Mutating a minibinder against the FAD assembly factor SdhE

The target is SdhE, a small bacterial protein that helps attach the FAD cofactor to succinate dehydrogenase. The site is a mostly helical surface where a hydrophobic patch is bordered by charged side chains.

Target sequence: MANRSKLQWLCRRGSLELDIILSRYLERCYDEAPAAEQFLFEALLDLPDTELQRFFIGGQDPIDGGILKIVRTIRSLSAITS

Starting binder, 94 residues: PSLKELLETNPPVRQIRRNIEDMREQIQEHAGPSTRRFVSRQLDEIARILEGSGSPDAAKRALREHRRRVGRHLYARAIRRAIDYIIEVIEAAQ

Predicted structure:
């Protein structure tokens, strides 16, 4: 309850594209994800908006391997949509 | 009930140990040396507190103290949230 509301707040970055990408992962994947993936997602949400825009809008890979793993997972959700 | 009993019998509390190991494995597999060192140190201390505390109250106090000592790092906030979740699970099991 309180944890979900805080995550929803953190997904609101003030960019329509980012908000959609992050909120979709939270709504569709987060609750069923392994605890380790949840941990990585929470670390991702601590990054500045400019970094997230580079990763999800600009197509650039983060340097940190843990952040890269969750970024790739979120990207693949968009690619698999049918 | 003692913390040891909760760790062995209460399903949400028992799951904490598995979650810590899953996090450790993912960080070991994917993260670079600096992140592995930081995160593993935090998870080791959390595990030590859970295995070494005699009571849920003692564990919660030690976890809050460790939370205050979590330093600056890319993963620091995620570590603090993991600590908060563990405290919440212990409180709910009491």
């Amino acid at each position: 309850m309180a944890n979900r509301s805080k995550l929803q707040w953190l997904c609101r970055r003030g960019s329509l594209e980012l908000d959609i990408i992050l909120s979709r992962y939270l709504e569709r994947c987060y609750d069923e994800a392994p605890a380790a993936e949840q941990f990585l997602f929470e670390a991702l949400l601590d990054l500045p908006d400019t970094e997230l825009q580079r990763f999800f809008i600009g197509g650039q890979d983060p340097i940190d391997g843990g952040i890269l793993k969750i970024v790739r997972t979120i990207r693949s959700l968009s690619a698999i949509t049918s | 009930p003692s913390l040891k009993e909760l760790l062995e019998t209460n399903p949400p509390v028992r799951q904490i140990r598995r979650n810590i190991e899953d996090m450790r494995e993912q960080i070991q597999e994917h993260a670079g040396p600096s992140t592995r060192r930081f995160v593993s140190r935090q998870l080791d201390e959390i595990a030590r507190i859970l295995e070494g505390s005699g009571s849920p109250d003692a564990a919660k106090r030690a976890l809050r103290e460790h939370r205050r000592r979590v330093g600056r790092h890319l993963y620091a906030r995620a570590i603090r949230r993991a600590i908060d979740y563990i405290i919440e699970v212990i409180e709910a099991a009491q």

On the target, A35, A36, F39, L40, A43 and I67 supply the nonpolar surface, while E42, D46, K69 and the loop residue D64 supply the charges. Every structure and outcome here is a computational prediction, untested by experiment. Each candidate is made from the parent sequence, meaning the best design so far, and is compared with it.

Once Y75R is made, the predicted interaction with the target is severely undermined. In the parent sequence, Y75 on binder helix 5 lies against target F39, L40, A43 and D64, and hydrogen bonds to D64 and the backbone of I67. With arginine there, the binder cannot be placed reliably. Arginine could in principle pair with an aspartate, but a flexible, charged chain is probably a poor substitute for a ring on this nonpolar surface.

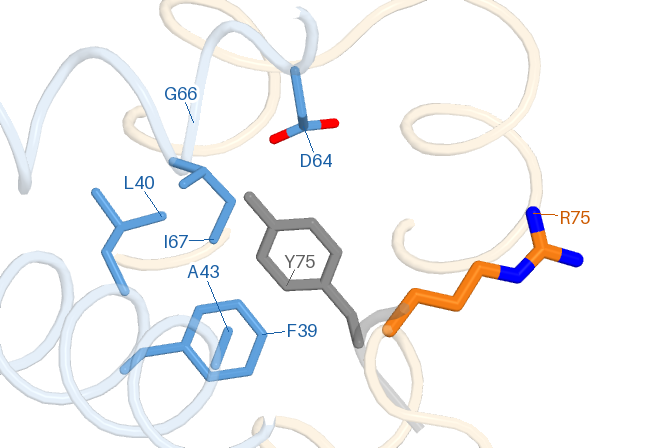
Y75R laid onto the parent's pose, with the old side chain in gray, the new one in orange, and target residues including F39, L40, D64 and I67 in blue. Only one of the repeated predictions is pictured each time, with dashes for its possible hydrogen bonds; the text goes by what most predictions agree on, which may be fewer bonds.

Relative to the parent sequence, M23F greatly weakens the predicted association. M23, on binder helix 2, touches target A36 and F39, whereas the phenylalanine candidate yields no dependable complex. Both side chains are hydrophobic, so shape is the likely problem: a broad, rigid ring may not fit where methionine does.

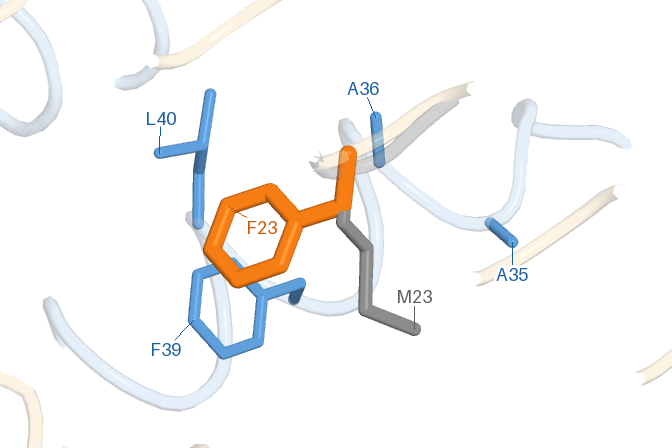
M23F laid onto the parent's pose, near target A35, A36, F39 and L40.

Q26W is a large gain for predicted binding. Glutamine at this helix 2 position contacts only target A36, while tryptophan keeps that contact and also reaches L40 and G66. The indole plausibly helps by covering nonpolar surface that a polar amide suits poorly. This candidate becomes the parent sequence.

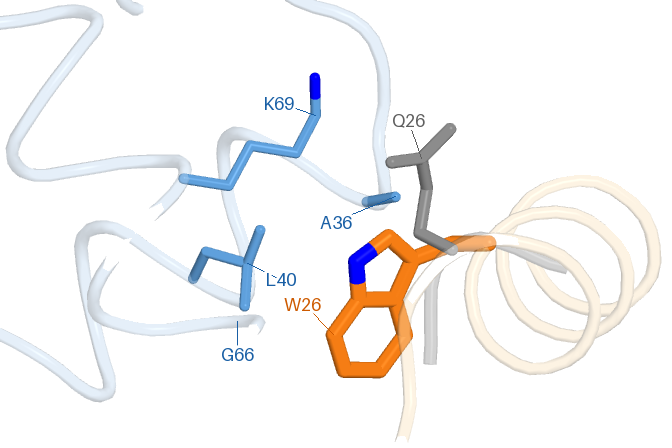
Q26W with target A36, L40, G66 and K69.

Set against the new parent sequence, Y75V underperforms by a wide margin in the predictions. No trustworthy bound arrangement emerges to replace the tyrosine's packing around target F39 and its hydrogen bonds to D64 and I67. Valine is nonpolar but short and has no hydroxyl, which suggests that hydrophobicity alone is not enough here.

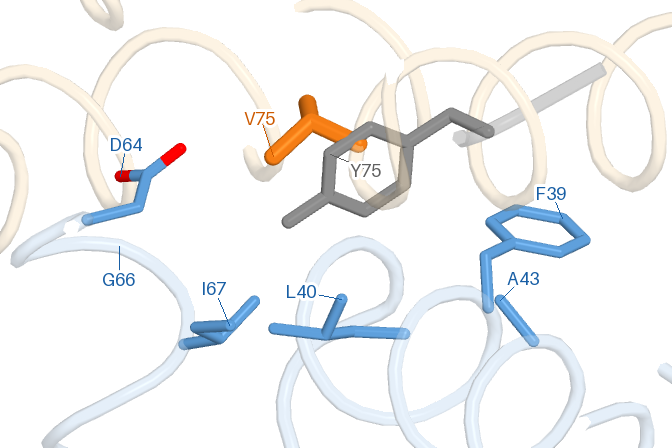
Y75V with target F39, L40, A43, D64, G66 and I67.

After A78M, the binder is expected to bind much more loosely. The methyl group of A78, on binder helix 5, sits against target F39 and A43, and with methionine the binder's placement becomes uncertain. An interface alanine often marks a spot where two helices approach closely, and a long side chain here probably has nowhere to go.

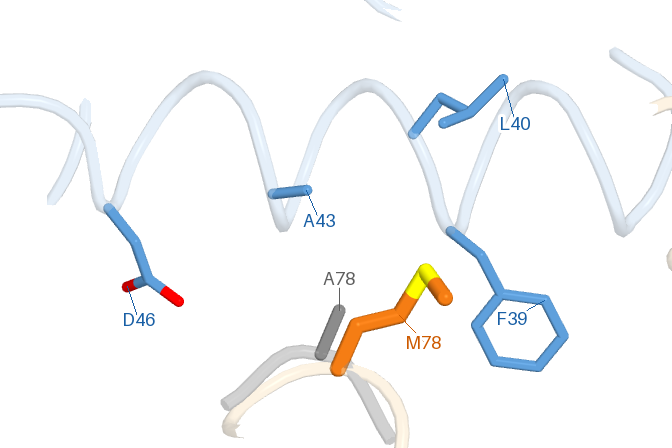
A78M with target F39, L40, A43 and D46.

Candidate L74R shows a large loss in predicted affinity. L74 lies in the binder loop just before helix 5 and rests against target D64. A salt bridge to that aspartate looks attractive on paper, but the mutant gives no credible complex. Leucine may provide a compact fit or help position the neighboring Y75, though the contacts cannot settle this.

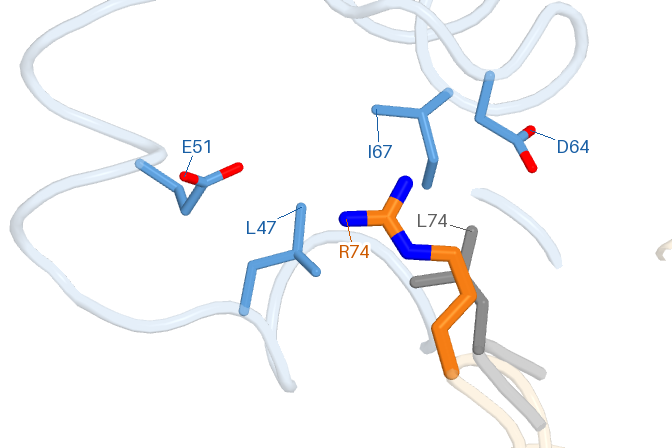
L74R with target L47, E51, D64 and I67.

Once T35S is made, the modelled interaction is about as strong as in the parent sequence. T35, on binder helix 3, hydrogen bonds to target D64, and serine does the same. The shared hydroxyl appears sufficient, with little contribution from threonine's methyl group. The parent sequence keeps T35.

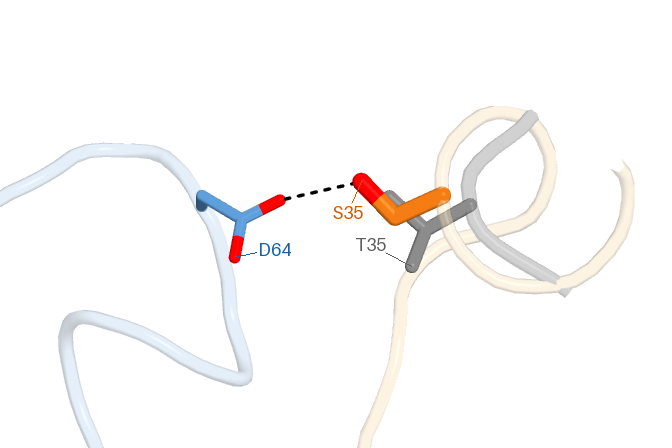
T35S with target D64.

Relative to the parent sequence, R81V weakens the predicted association. R81, on binder helix 5, forms salt bridges with target E42 and D46 and a hydrogen bond to the E42 backbone. Valine simply rests against target A2 and E42. Elsewhere, binder V39 now touches target F39, and binder R77 and A78 engage target E42, while binder H30 loses contact with target K69. The new contacts apparently do not make up for removing a positive charge beside this acidic patch.

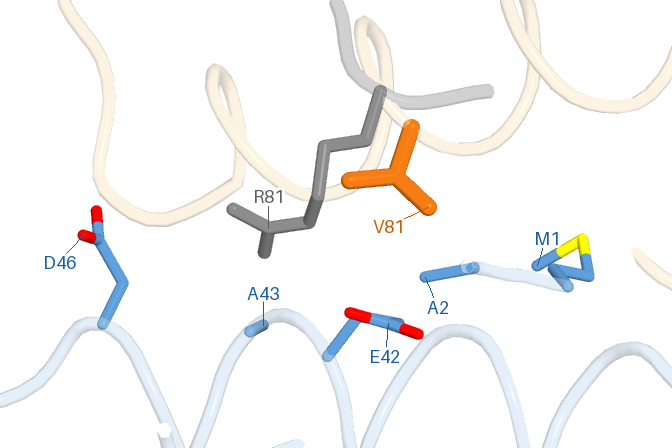
R81V with target M1, A2, E42, A43 and D46.

W26T is a gain for predicted binding. Threonine gives up the tryptophan's contacts with target L40 and G66, keeps A36 and adds K69. Nearby, binder D22 gains hydrogen bonds to the backbone of target A35 and A36, and binder M23 reaches target M1. Since both a large and a small residue improve on glutamine, size alone cannot explain this position. Tryptophan may help by covering surface, and threonine by letting helix 2 settle into a better fit. T26 is carried forward.

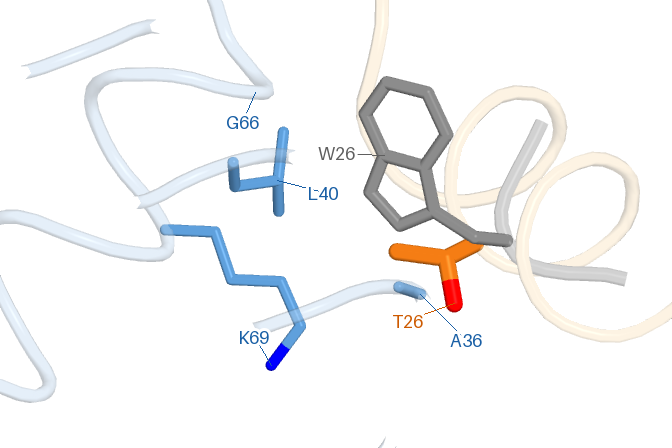
W26T with target A36, L40, G66 and K69.

Set against that parent sequence, M23I outperforms it in predicted binding. Isoleucine stays on target A36 and F39 and drops the contact with M1. Binder D22 now also leans on target A36, and binder R77 gains a salt bridge with target D46. Taken with the phenylalanine result, this suggests a space that suits a compact aliphatic group, perhaps also because isoleucine has less flexibility to lose on binding than methionine. I23 joins the parent sequence.

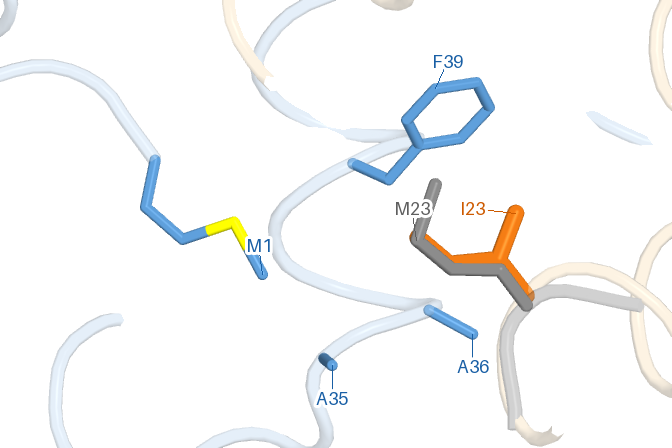
M23I with target M1, A35, A36 and F39.

After T35S, now made alongside I23 and T26, the binder is expected to bind much as before. Serine again preserves the hydrogen bond to target D64. Binder I27 also picks up a contact with target F39, but to no evident benefit, and the mutation is not kept.

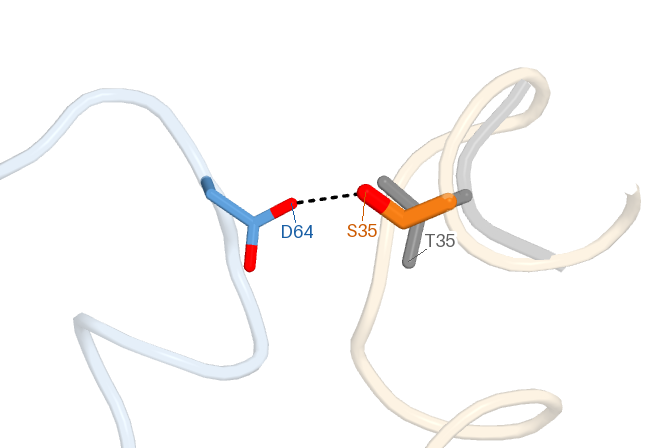
T35S beside target D64.

Candidate A78S shows essentially no change in predicted affinity. Where alanine touches target F39 and A43, serine stays against F39 and hydrogen bonds to the backbone of both. Meanwhile binder R81 loses its salt bridge and hydrogen bond to target E42, so gains and losses may cancel. Unlike methionine, serine seems small enough for the space. The parent sequence retains alanine.

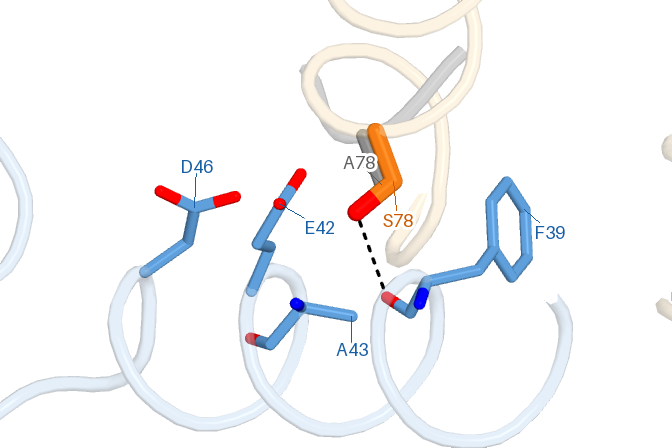
A78S with target F39, E42, A43 and D46.

Once Y75R is made in the current parent sequence, the predicted interaction is badly undermined. Tyrosine here nestles among target F39, L40, A43, D64 and I67, with its hydrogen bonds to D64 and the I67 backbone intact. Arginine again leaves the complex without a reliable structure, so the improvements on helix 2 do not appear to make the tyrosine dispensable.

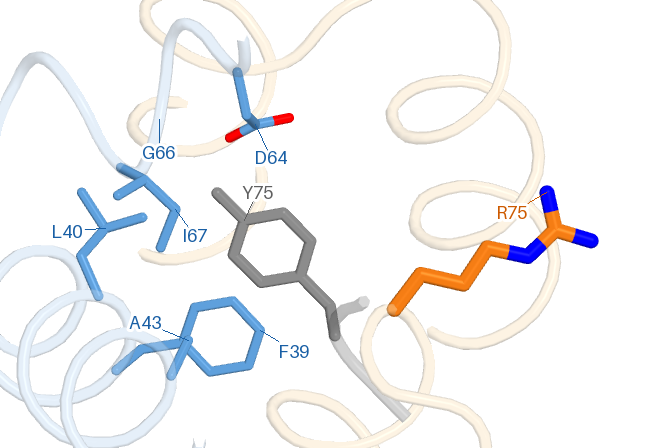
Y75R laid onto the parent's pose, among target F39, L40, A43, D64, G66 and I67.

Relative to the parent sequence, L6A does not appreciably alter the predicted association. This position is on binder helix 1, and neither leucine nor alanine makes a persistent contact with the target, which fits the neutral result. L6 stays.

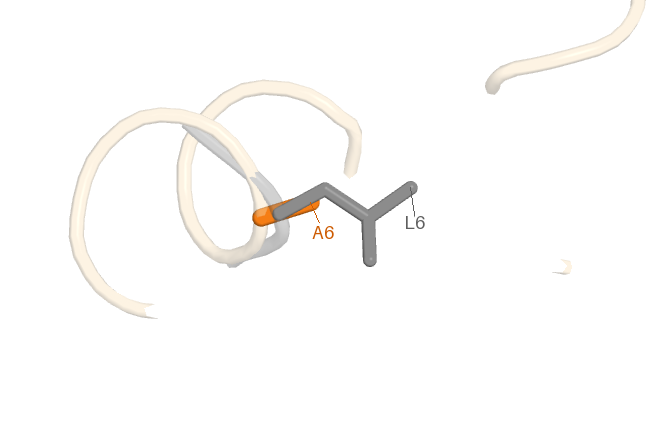
L6A, with no target residue close enough to be drawn.

I79M is predicted to be binding-neutral. Isoleucine on binder helix 5 contacts target F39, and methionine keeps that contact. This position seems to accept either nonpolar shape, although methionine is very costly next door at binder position 78. The parent sequence is unchanged.

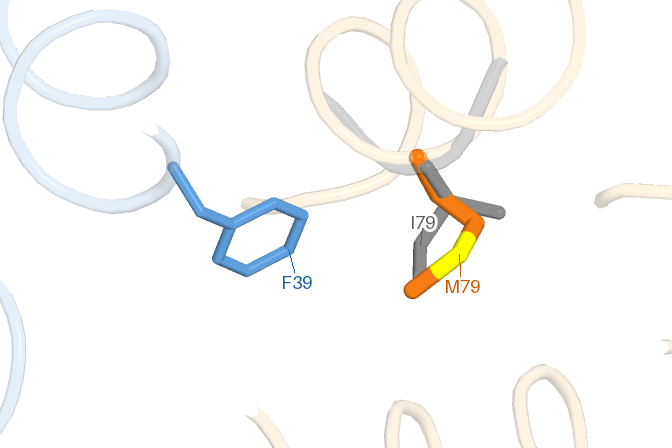
I79M with target F39.

Set against the parent sequence, I16V roughly matches it in predicted binding. Although position 16 is on binder helix 2, neither residue consistently touches the target. Trimming a branched side chain here presumably leaves the interface undisturbed, and the mutation is not carried forward.

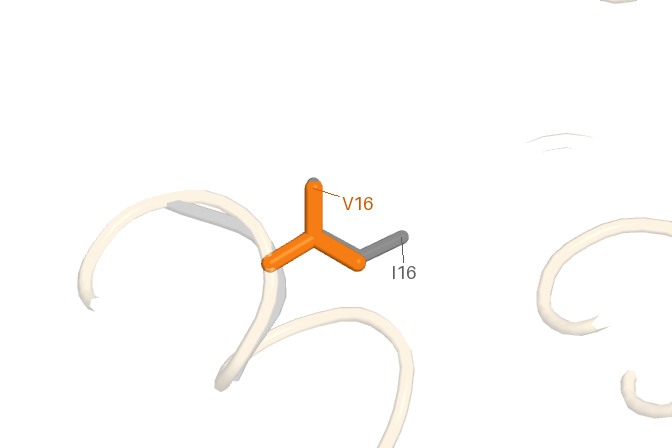
I16V, with no target residue near enough to show.

After D22N, the binder is expected to bind about as tightly as before. Asparagine on binder helix 2 retains the aspartate's hydrogen bonds to the backbone of target A35 and A36, though it no longer presses against A36. Hydrogen bonding thus seems to matter more here than negative charge. D22 remains.

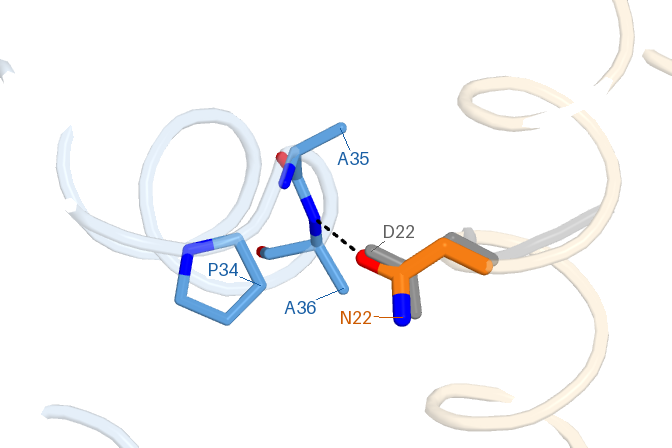
D22N with target P34, A35 and A36.

The best design overall carries M23I and Q26T, the latter reached by way of tryptophan. It is predicted to bind far better than the starting binder, and its interface is modelled with confidence.

Final sequence: PSLKELLETNPPVRQIRRNIEDIRETIQEHAGPSTRRFVSRQLDEIARILEGSGSPDAAKRALREHRRRVGRHLYARAIRRAIDYIIEVIEAAQ

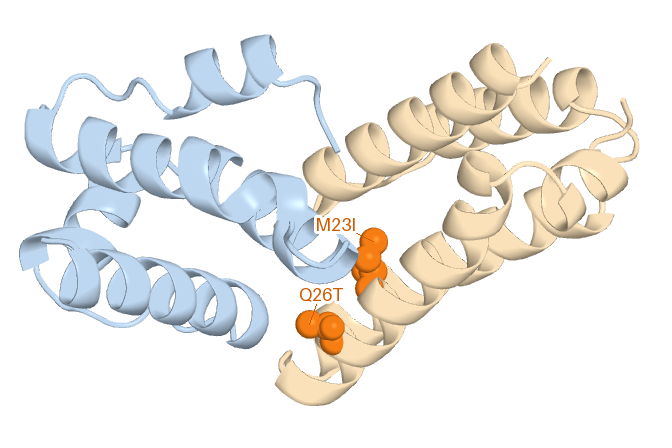
The whole final complex, with the target in pale blue, the binder in pale orange, and the side chains changed by M23I and Q26T as orange spheres.

The predictions favor a binder that covers the nonpolar patch around target F39 with closely fitting side chains. On helix 5, that means tyrosine at 75, combining ring packing with hydrogen bonds to target D64 and the I67 backbone. Around it, the binder does best with leucine at 74, a small residue such as alanine or serine at 78, and a nonpolar one such as isoleucine or methionine at 79. On helix 2, compact branched residues are preferred: isoleucine at 23 against target A36 and F39, and threonine at 26 against target A36 and K69.

At the rim, the predictions favor arginine at binder position 81, facing target E42 and D46. Binder R77 also pairs with D46, though no candidate tests it. Threonine or serine at binder 35 serves target D64, and aspartate or asparagine at binder 22 serves the backbone of target A35 and A36. The changes to avoid in the binder are phenylalanine at 23, a long side chain at 78, valine at 75 or 81, and arginine at 74 or 75, however inviting the nearby target D64 looks.